User: The target is a Photorhabdus luminescens subsp. laumondii TTO1 protein, listed as "complete genome segment 10/17".

Target sequence: MKLISLIKPIKVNYFGIELSVPFWTKFIATESKGIVLAWNKRPSQINDNWFSELPSSQYEIVALVTLDGTDWKETLVEI

Starting nanobody, numbered sequentially: EVQLVESGGGVVQPGRSLRLSCAASGFLLSDYAMHWVRQAPGKGLEWIGNIGLFDYTLKNPSLKSLVTISRDDSTNTLYLQMNSLRAEDTAIYYCARDADPGIANFDVEYYAYWGKGTLVTVSS

Expert: Every structure and effect on binding described here comes from computation, not from experiment.

User: What does the nanobody swap P101R do?

Expert: Pro101, in CDR3, has no steady contact with the target. Predicted binding is essentially unchanged, so the starting design remains the parent. Arginine finds no lasting partner either, which probably explains the indifference.

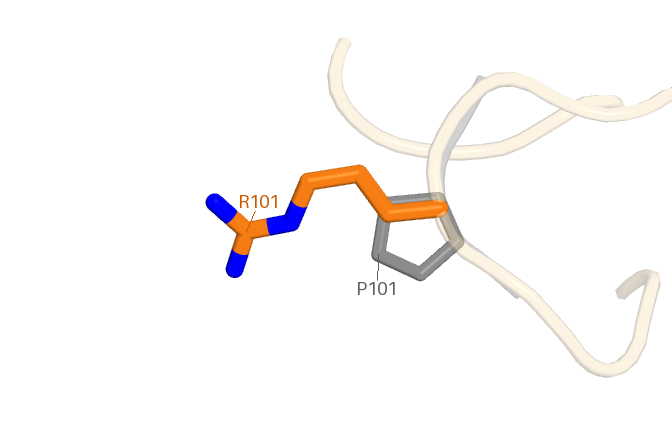
P101R, with no target residue near enough to draw; close-ups show old side chains in gray, new ones in orange and target residues in blue. These views use one predicted model apiece and draw its polar contacts as dashes; the discussion ignores those that don't recur across predictions.

User: What about L53I with I103L?

Expert: Leu53 in CDR2 rests against target Ile61, and Ile103 in CDR3 against target Trp24 and Gln58. The pair is predicted to impair binding. Both isomers keep the same partners, so the contacts don't explain the loss.

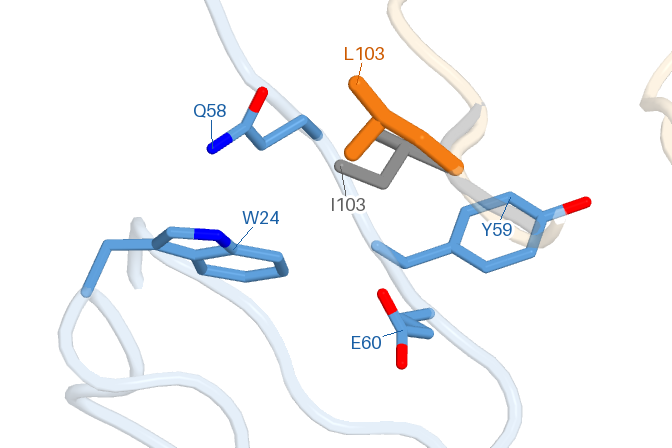
I103L beside target Trp24, Gln58, Tyr59 and Glu60.

User: And D107W?

Expert: Asp107 in CDR3 hydrogen-bonds to the side chain and backbone of target Ser56. The swap is computed to be unfavorable. Tryptophan only grazes that serine, suggesting that a bulky ring is a poor match for this polar loop.

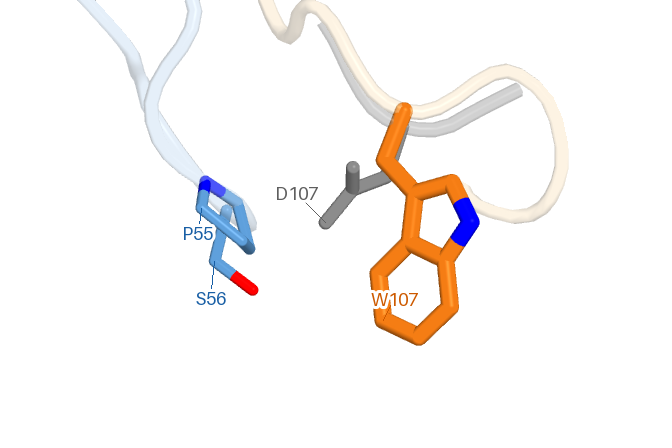
D107W beside target Pro55 and Ser56.

User: How does A104L fare?

Expert: Ala104 in CDR3 lies against target Tyr59, and their backbones share a hydrogen bond. The result is a predicted loss. Leucine keeps both interactions, but binder Leu58 leaves target Trp39 while binder Pro61 meets target Glu53. The extra bulk may shift how the nanobody sits.

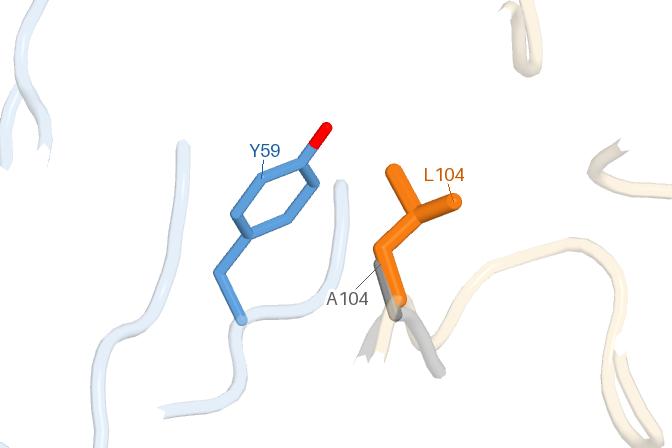
A104L beside target Tyr59.

User: What if T57L, A104R and F106V come together?

Expert: Thr57 in CDR2 brushes target Asn49, and Ala104 pairs with target Tyr59. Phe106 in CDR3 nestles among target Trp39, Phe51, Ser57 and Tyr59, with a backbone hydrogen bond to the serine. This design is predicted to impair binding severely. No reliable bound structure emerges, so crowding at 104 and an underfilled site at 106 are only possibilities.

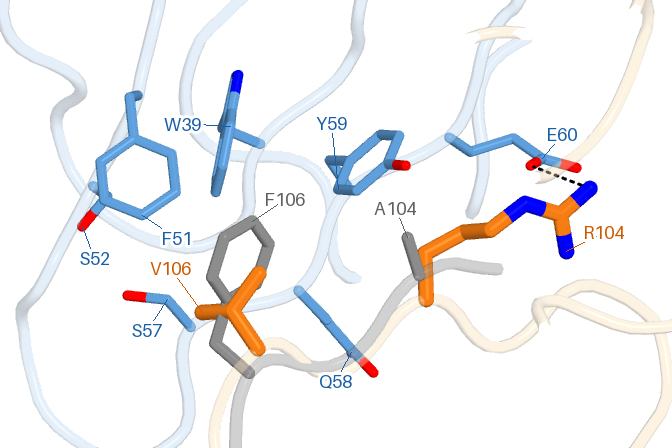
F106V and A104R among target Trp39, Phe51, Ser57 and Tyr59.

User: What about Y56M with G102I?

Expert: Tyr56 in CDR2 hydrogen-bonds to target Glu31 and lies across it, Ile35, Leu37, Tyr59 and Ile61. Gly102 in CDR3 skims target Tyr59, Glu60 and Ile61. The predicted loss is large, and the binder's placement becomes uncertain. Methionine may cover that mostly hydrophobic patch poorly, or isoleucine may not fit where glycine does.

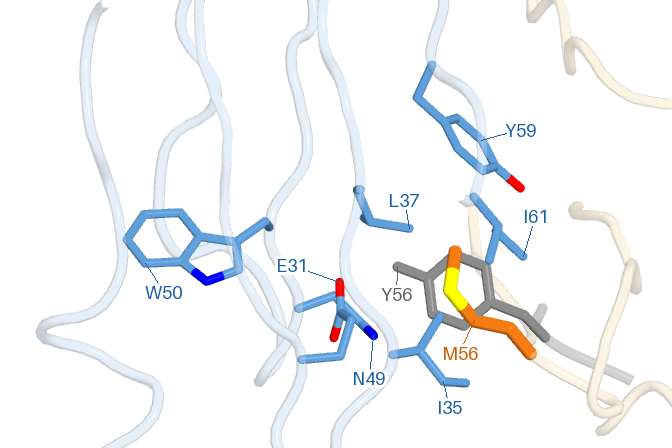
Y56M among target Glu31, Ile35, Leu37, Tyr59 and Ile61.

User: How about P101R, N105H and D107Q?

Expert: Pro101 has no steady partner, Asn105 in CDR3 hydrogen-bonds to target Gln58, and Asp107 to target Ser56. Together the swaps are predicted to improve binding, and this design becomes the parent.

His105 keeps the hydrogen bond and also leans on target Gln58, while Gln107 only brushes target Pro55 and Ser56. Binder Phe54 reaches target Leu64, although Leu58 loses target Trp39 and Phe106 loses its backbone bond. Histidine's added packing may help, but its contribution isn't isolated.

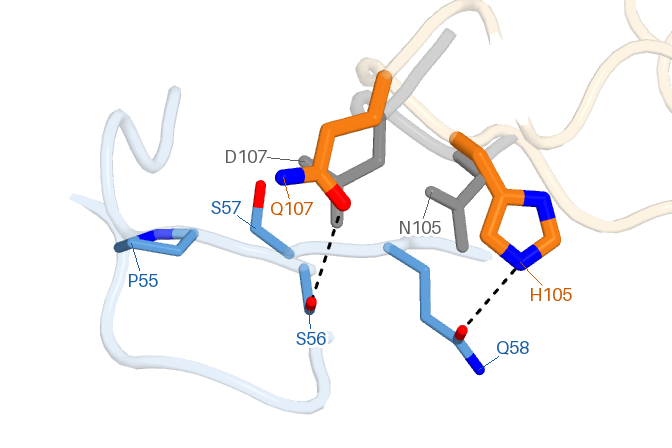
N105H and D107Q beside target Pro55, Ser56, Ser57 and Gln58.

User: What do L53Y, Y56F and F106H do to this parent?

Expert: Leu53 touches target Ile61, Tyr56 bonds to target Glu31 beside the hydrophobic patch, and Phe106 meets target Trp39, Phe51, Ser57 and Tyr59. The combination is computed to be strongly unfavorable. Tyr53 and Phe56 preserve the packing, but the Glu31 bond disappears with the hydroxyl, and His106 retains only Trp39 and Phe51. Either loss could matter, despite a new backbone hydrogen bond from binder Pro61 to target Asn47.

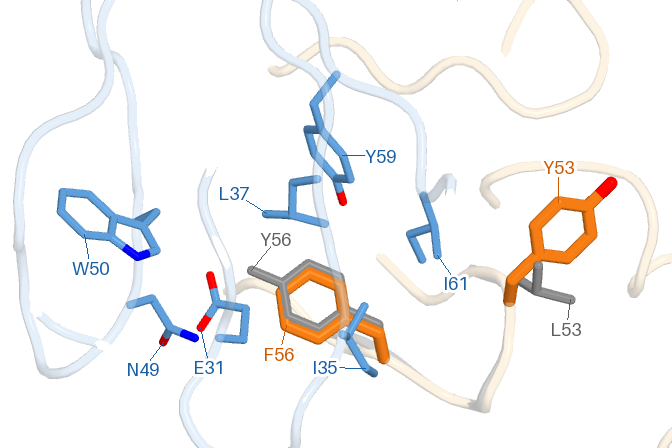
Y56F and L53Y among target Glu31, Ile35, Leu37, Tyr59 and Ile61.

User: And F106E alone?

Expert: Phe106 sits against the target's aromatic cluster of Trp39, Phe51 and Tyr59. Glutamate brings a large predicted loss, with no dependable model of the complex. Burying a charge among those rings is probably costly.

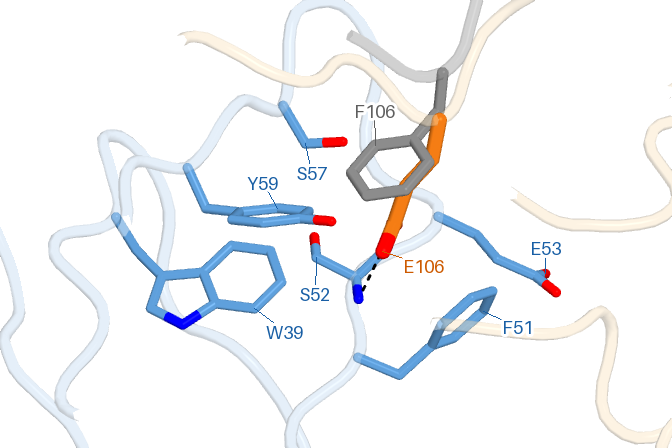
F106E among target Trp39, Phe51, Glu53 and Tyr59.

User: What about T57I, A104R and Y110V?

Expert: Thr57 lightly touches target Asn49, Ala104 pairs with target Tyr59, and Tyr110 in CDR3 grazes target Ser56. These swaps are predicted to impair binding greatly, and the new contacts can't be assigned. Arginine might disrupt the backbone pairing, consistent with leucine's cost at 104, but the other swaps could contribute.

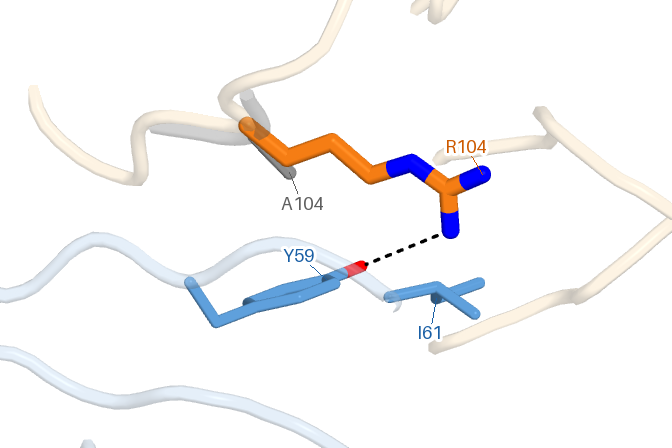
A104R beside target Tyr59 and Ile61.

User: How do L53F, L58I and G102F fare?

Expert: Leu53 touches target Ile61; Leu58 in CDR2 meets target Asn49, Phe51 and Tyr59; and Gly102 skims target Tyr59 through Ile61. The design is computed to be unfavorable. Phe53 and Ile58 keep their partners, and Phe102 presses on target Glu60. However, binder Tyr56 trades its bond to target Glu31 for one to Asn49 and leaves Tyr59, a rearrangement that may account for the cost.

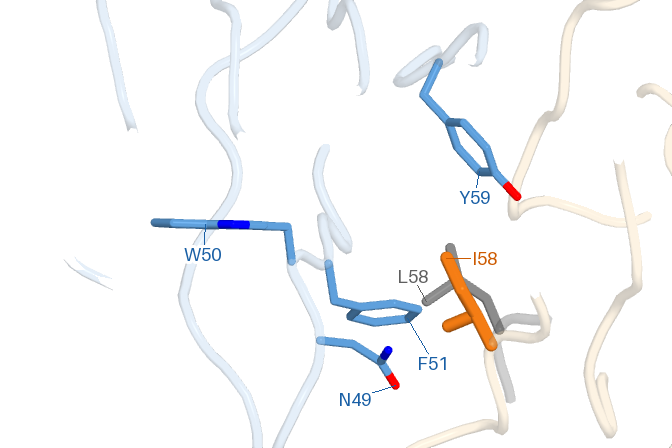
L58I beside target Asn49, Trp50, Phe51 and Tyr59.

User: What happens with N50F, Y56N and F106S?

Expert: Asn50 in CDR2 hydrogen-bonds to target Tyr59, Tyr56 covers the hydrophobic patch, and Phe106 occupies the aromatic cluster. A large predicted loss follows, without a trustworthy bound arrangement. Small polar residues at 56 and 106 probably give up much of the packing, and phenylalanine at 50 cannot make a side-chain hydrogen bond.

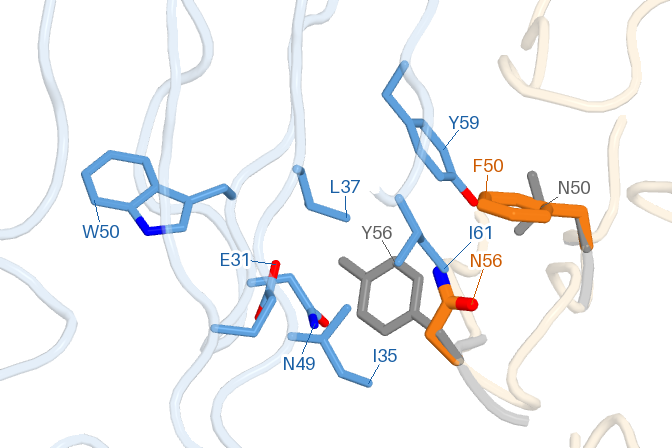
Y56N and N50F, overlaid on the parent's pose, near target Glu31, Leu37 and Tyr59.

User: And L58Q, H105T and Y110E?

Expert: Leu58 contacts target Asn49, Phe51 and Tyr59, His105 bonds to target Gln58, and Tyr110 brushes target Ser56. This set is computed to be highly unfavorable. Gln58 of the binder exchanges Asn49 packing for a bond to the backbone of target Trp50, Thr105 keeps packing but loses its hydrogen bond, and Glu110 has no steady partner.

Elsewhere, binder Lys64 touches target Asn47 and forms a salt bridge with Asp48, and binder Ile103 reaches target Glu60. These additions apparently fail to offset some cost, perhaps a polar group among aromatics or the bond lost at 105.

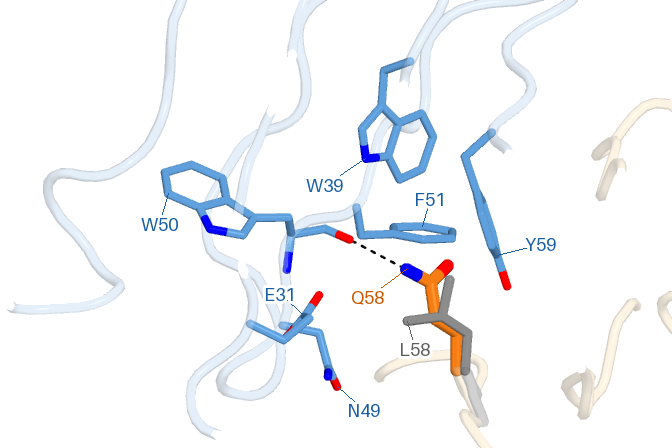
L58Q among target Trp39, Asn49, Trp50, Phe51 and Tyr59.

User: What does F106Y do?

Expert: Phe106 touches target Trp39, Phe51, Ser57 and Tyr59. Adding the hydroxyl is predicted to impair binding sharply. Tyrosine keeps only Phe51 of those and meets target Glu53, while binder Gln107 bonds to the backbone of target Leu54. The site seems unable to accommodate a polar tip.

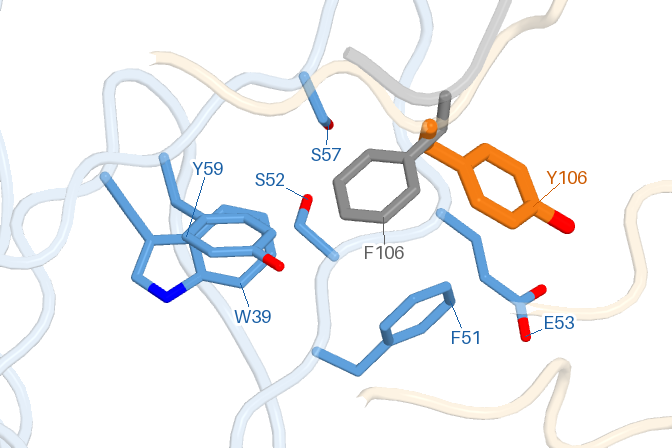
F106Y among target Trp39, Phe51, Glu53 and Tyr59.

User: How about Y56L with I103W?

Expert: Tyr56 spans target Glu31 and the hydrophobic patch, while Ile103 rests on target Trp24 and Gln58. The predicted loss is large, and the complex has no reliable geometry. Leucine lacks tyrosine's ring and hydroxyl, and tryptophan may be too big, but their effects can't be separated.

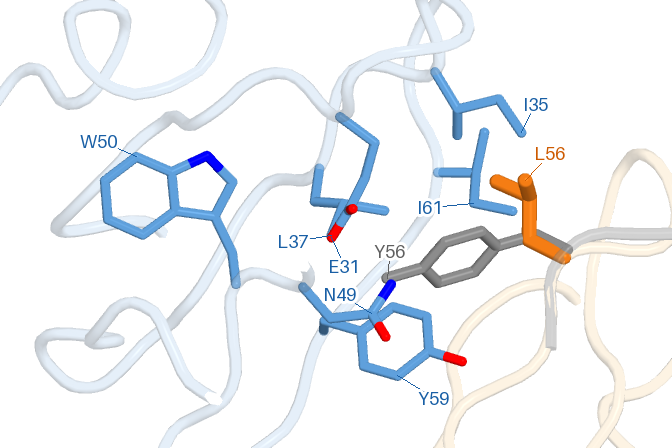
Y56L, overlaid on the parent's pose, near target Glu31, Ile35, Leu37 and Ile61.

User: And A99G?

Expert: Ala99 in CDR3 makes no steady target contact. The swap yields a predicted gain and is carried into the parent. Glycine has no steady partner either, so contacts offer no explanation; its backbone freedom might help the loop settle.

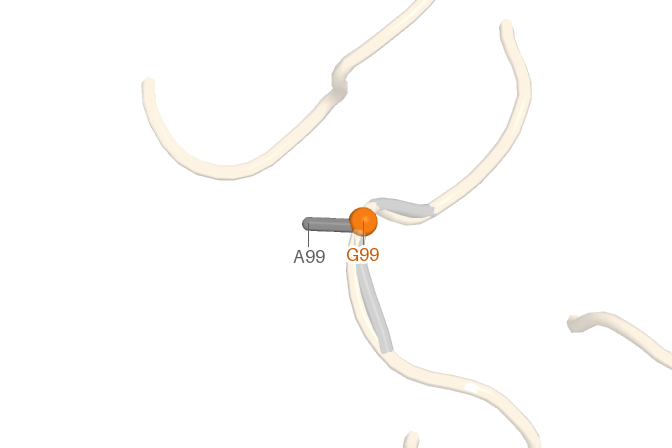
A99G, with no target residue near enough to draw.

User: What about Y56V, A104I and H105I?

Expert: Tyr56 covers the hydrophobic patch and bonds to target Glu31, Ala104 pairs with target Tyr59, and His105 bonds to target Gln58. The design is computed to be very unfavorable, with no credible placement on the target. Plausibly, valine covers too little, isoleucine crowds position 104, and the side-chain hydrogen bonds at 56 and 105 are missed.

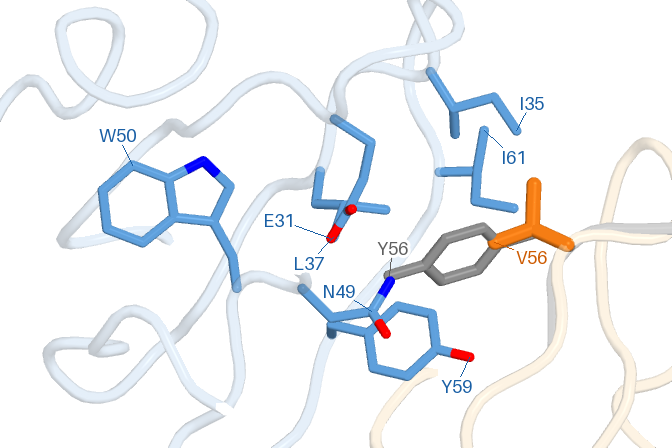
Y56V, overlaid on the parent's pose, near target Glu31, Leu37, Tyr59 and Ile61.

User: How does F106L fare?

Expert: Phe106 lies against target Trp39, Phe51, Ser57 and Tyr59. Predicted binding stays about level, so the parent is kept. Leucine gives up Tyr59 but restores the backbone bond to Ser57. Binder Gln107 also gains contact with target Pro55 and a bond to Ser56's backbone, and binder Tyr110 bonds to that serine. Position 106 appears to need hydrophobic bulk more than aromaticity.

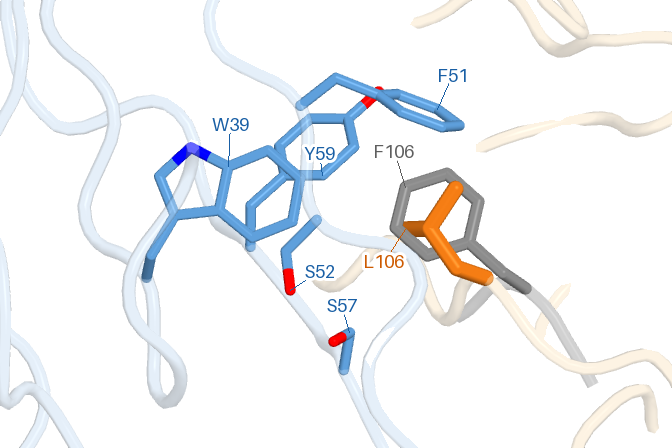
F106L among target Trp39, Phe51, Ser57 and Tyr59.

User: And F106L with Q107D?

Expert: In the parent, Phe106 occupies the aromatic cluster and Gln107 hydrogen-bonds to target Ser56. The pair is predicted to improve binding, and both swaps are kept. Leu106 again meets target Trp39, Phe51 and Ser57 with its backbone bond, while Asp107 bonds to the backbone of target Ser56. Since F106L alone is neutral, aspartate appears to supply the gain alongside leucine, perhaps because its shorter side chain suits this loop.

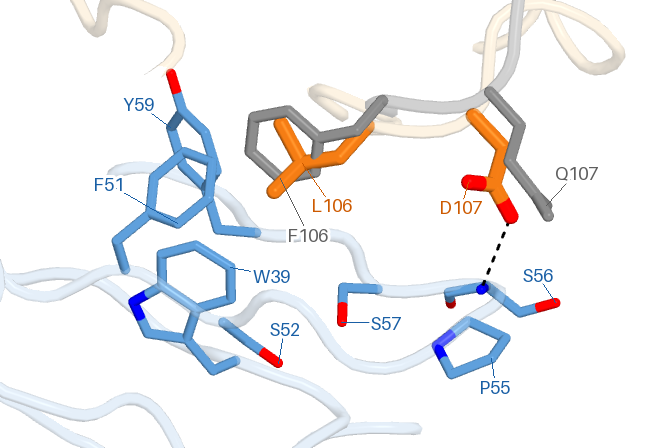
F106L and Q107D among target Trp39, Phe51, Ser56 and Ser57.

User: Which design is best overall?

Expert: The one carrying A99G, P101R, N105H and F106L, with Asp107 as at the start. It shows a large predicted gain over the starting nanobody and a confidently modelled interface.

Its sequence: EVQLVESGGGVVQPGRSLRLSCAASGFLLSDYAMHWVRQAPGKGLEWIGNIGLFDYTLKNPSLKSLVTISRDDSTNTLYLQMNSLRAEDTAIYYCARDGDRGIAHLDVEYYAYWGKGTLVTVSS

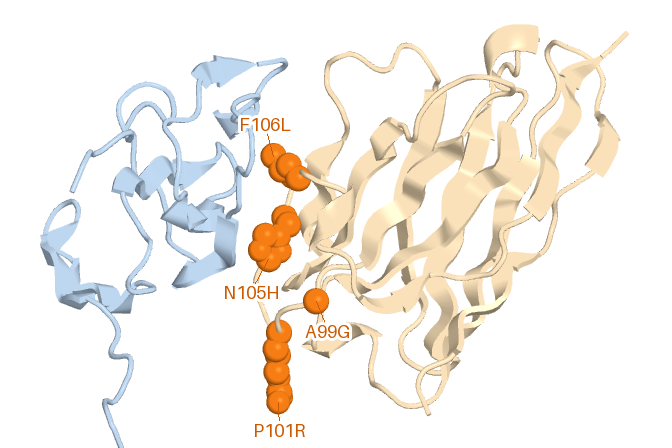
The final complex, with the target pale blue, the binder pale orange and side chains differing from the start as orange spheres.

User: What does this target want from a binder?

Expert: In CDR2, the predictions favor Tyr56, whose ring covers target Ile35, Leu37, Tyr59 and Ile61 while its hydroxyl reaches Glu31, though it is only ever replaced alongside other swaps. Binder Leu53, Phe54 and Leu58 extend the hydrophobic contact, Asn50 bonds to target Tyr59, and framework Trp47 and Pro61 rest on target Phe51.

In CDR3, they favor Ile103 against target Trp24, a small Ala104 pairing with the backbone of target Tyr59, and His105 on target Gln58. Position 106 suits leucine or phenylalanine, with Leu106 best accompanied by Asp107 bonding to target Ser56. Glycine is preferred at 99 despite making no steady contact.

They disfavor polar or charged groups at 106, extra bulk at 104, tryptophan at 107, and designs that replace Tyr56 or enlarge Gly102.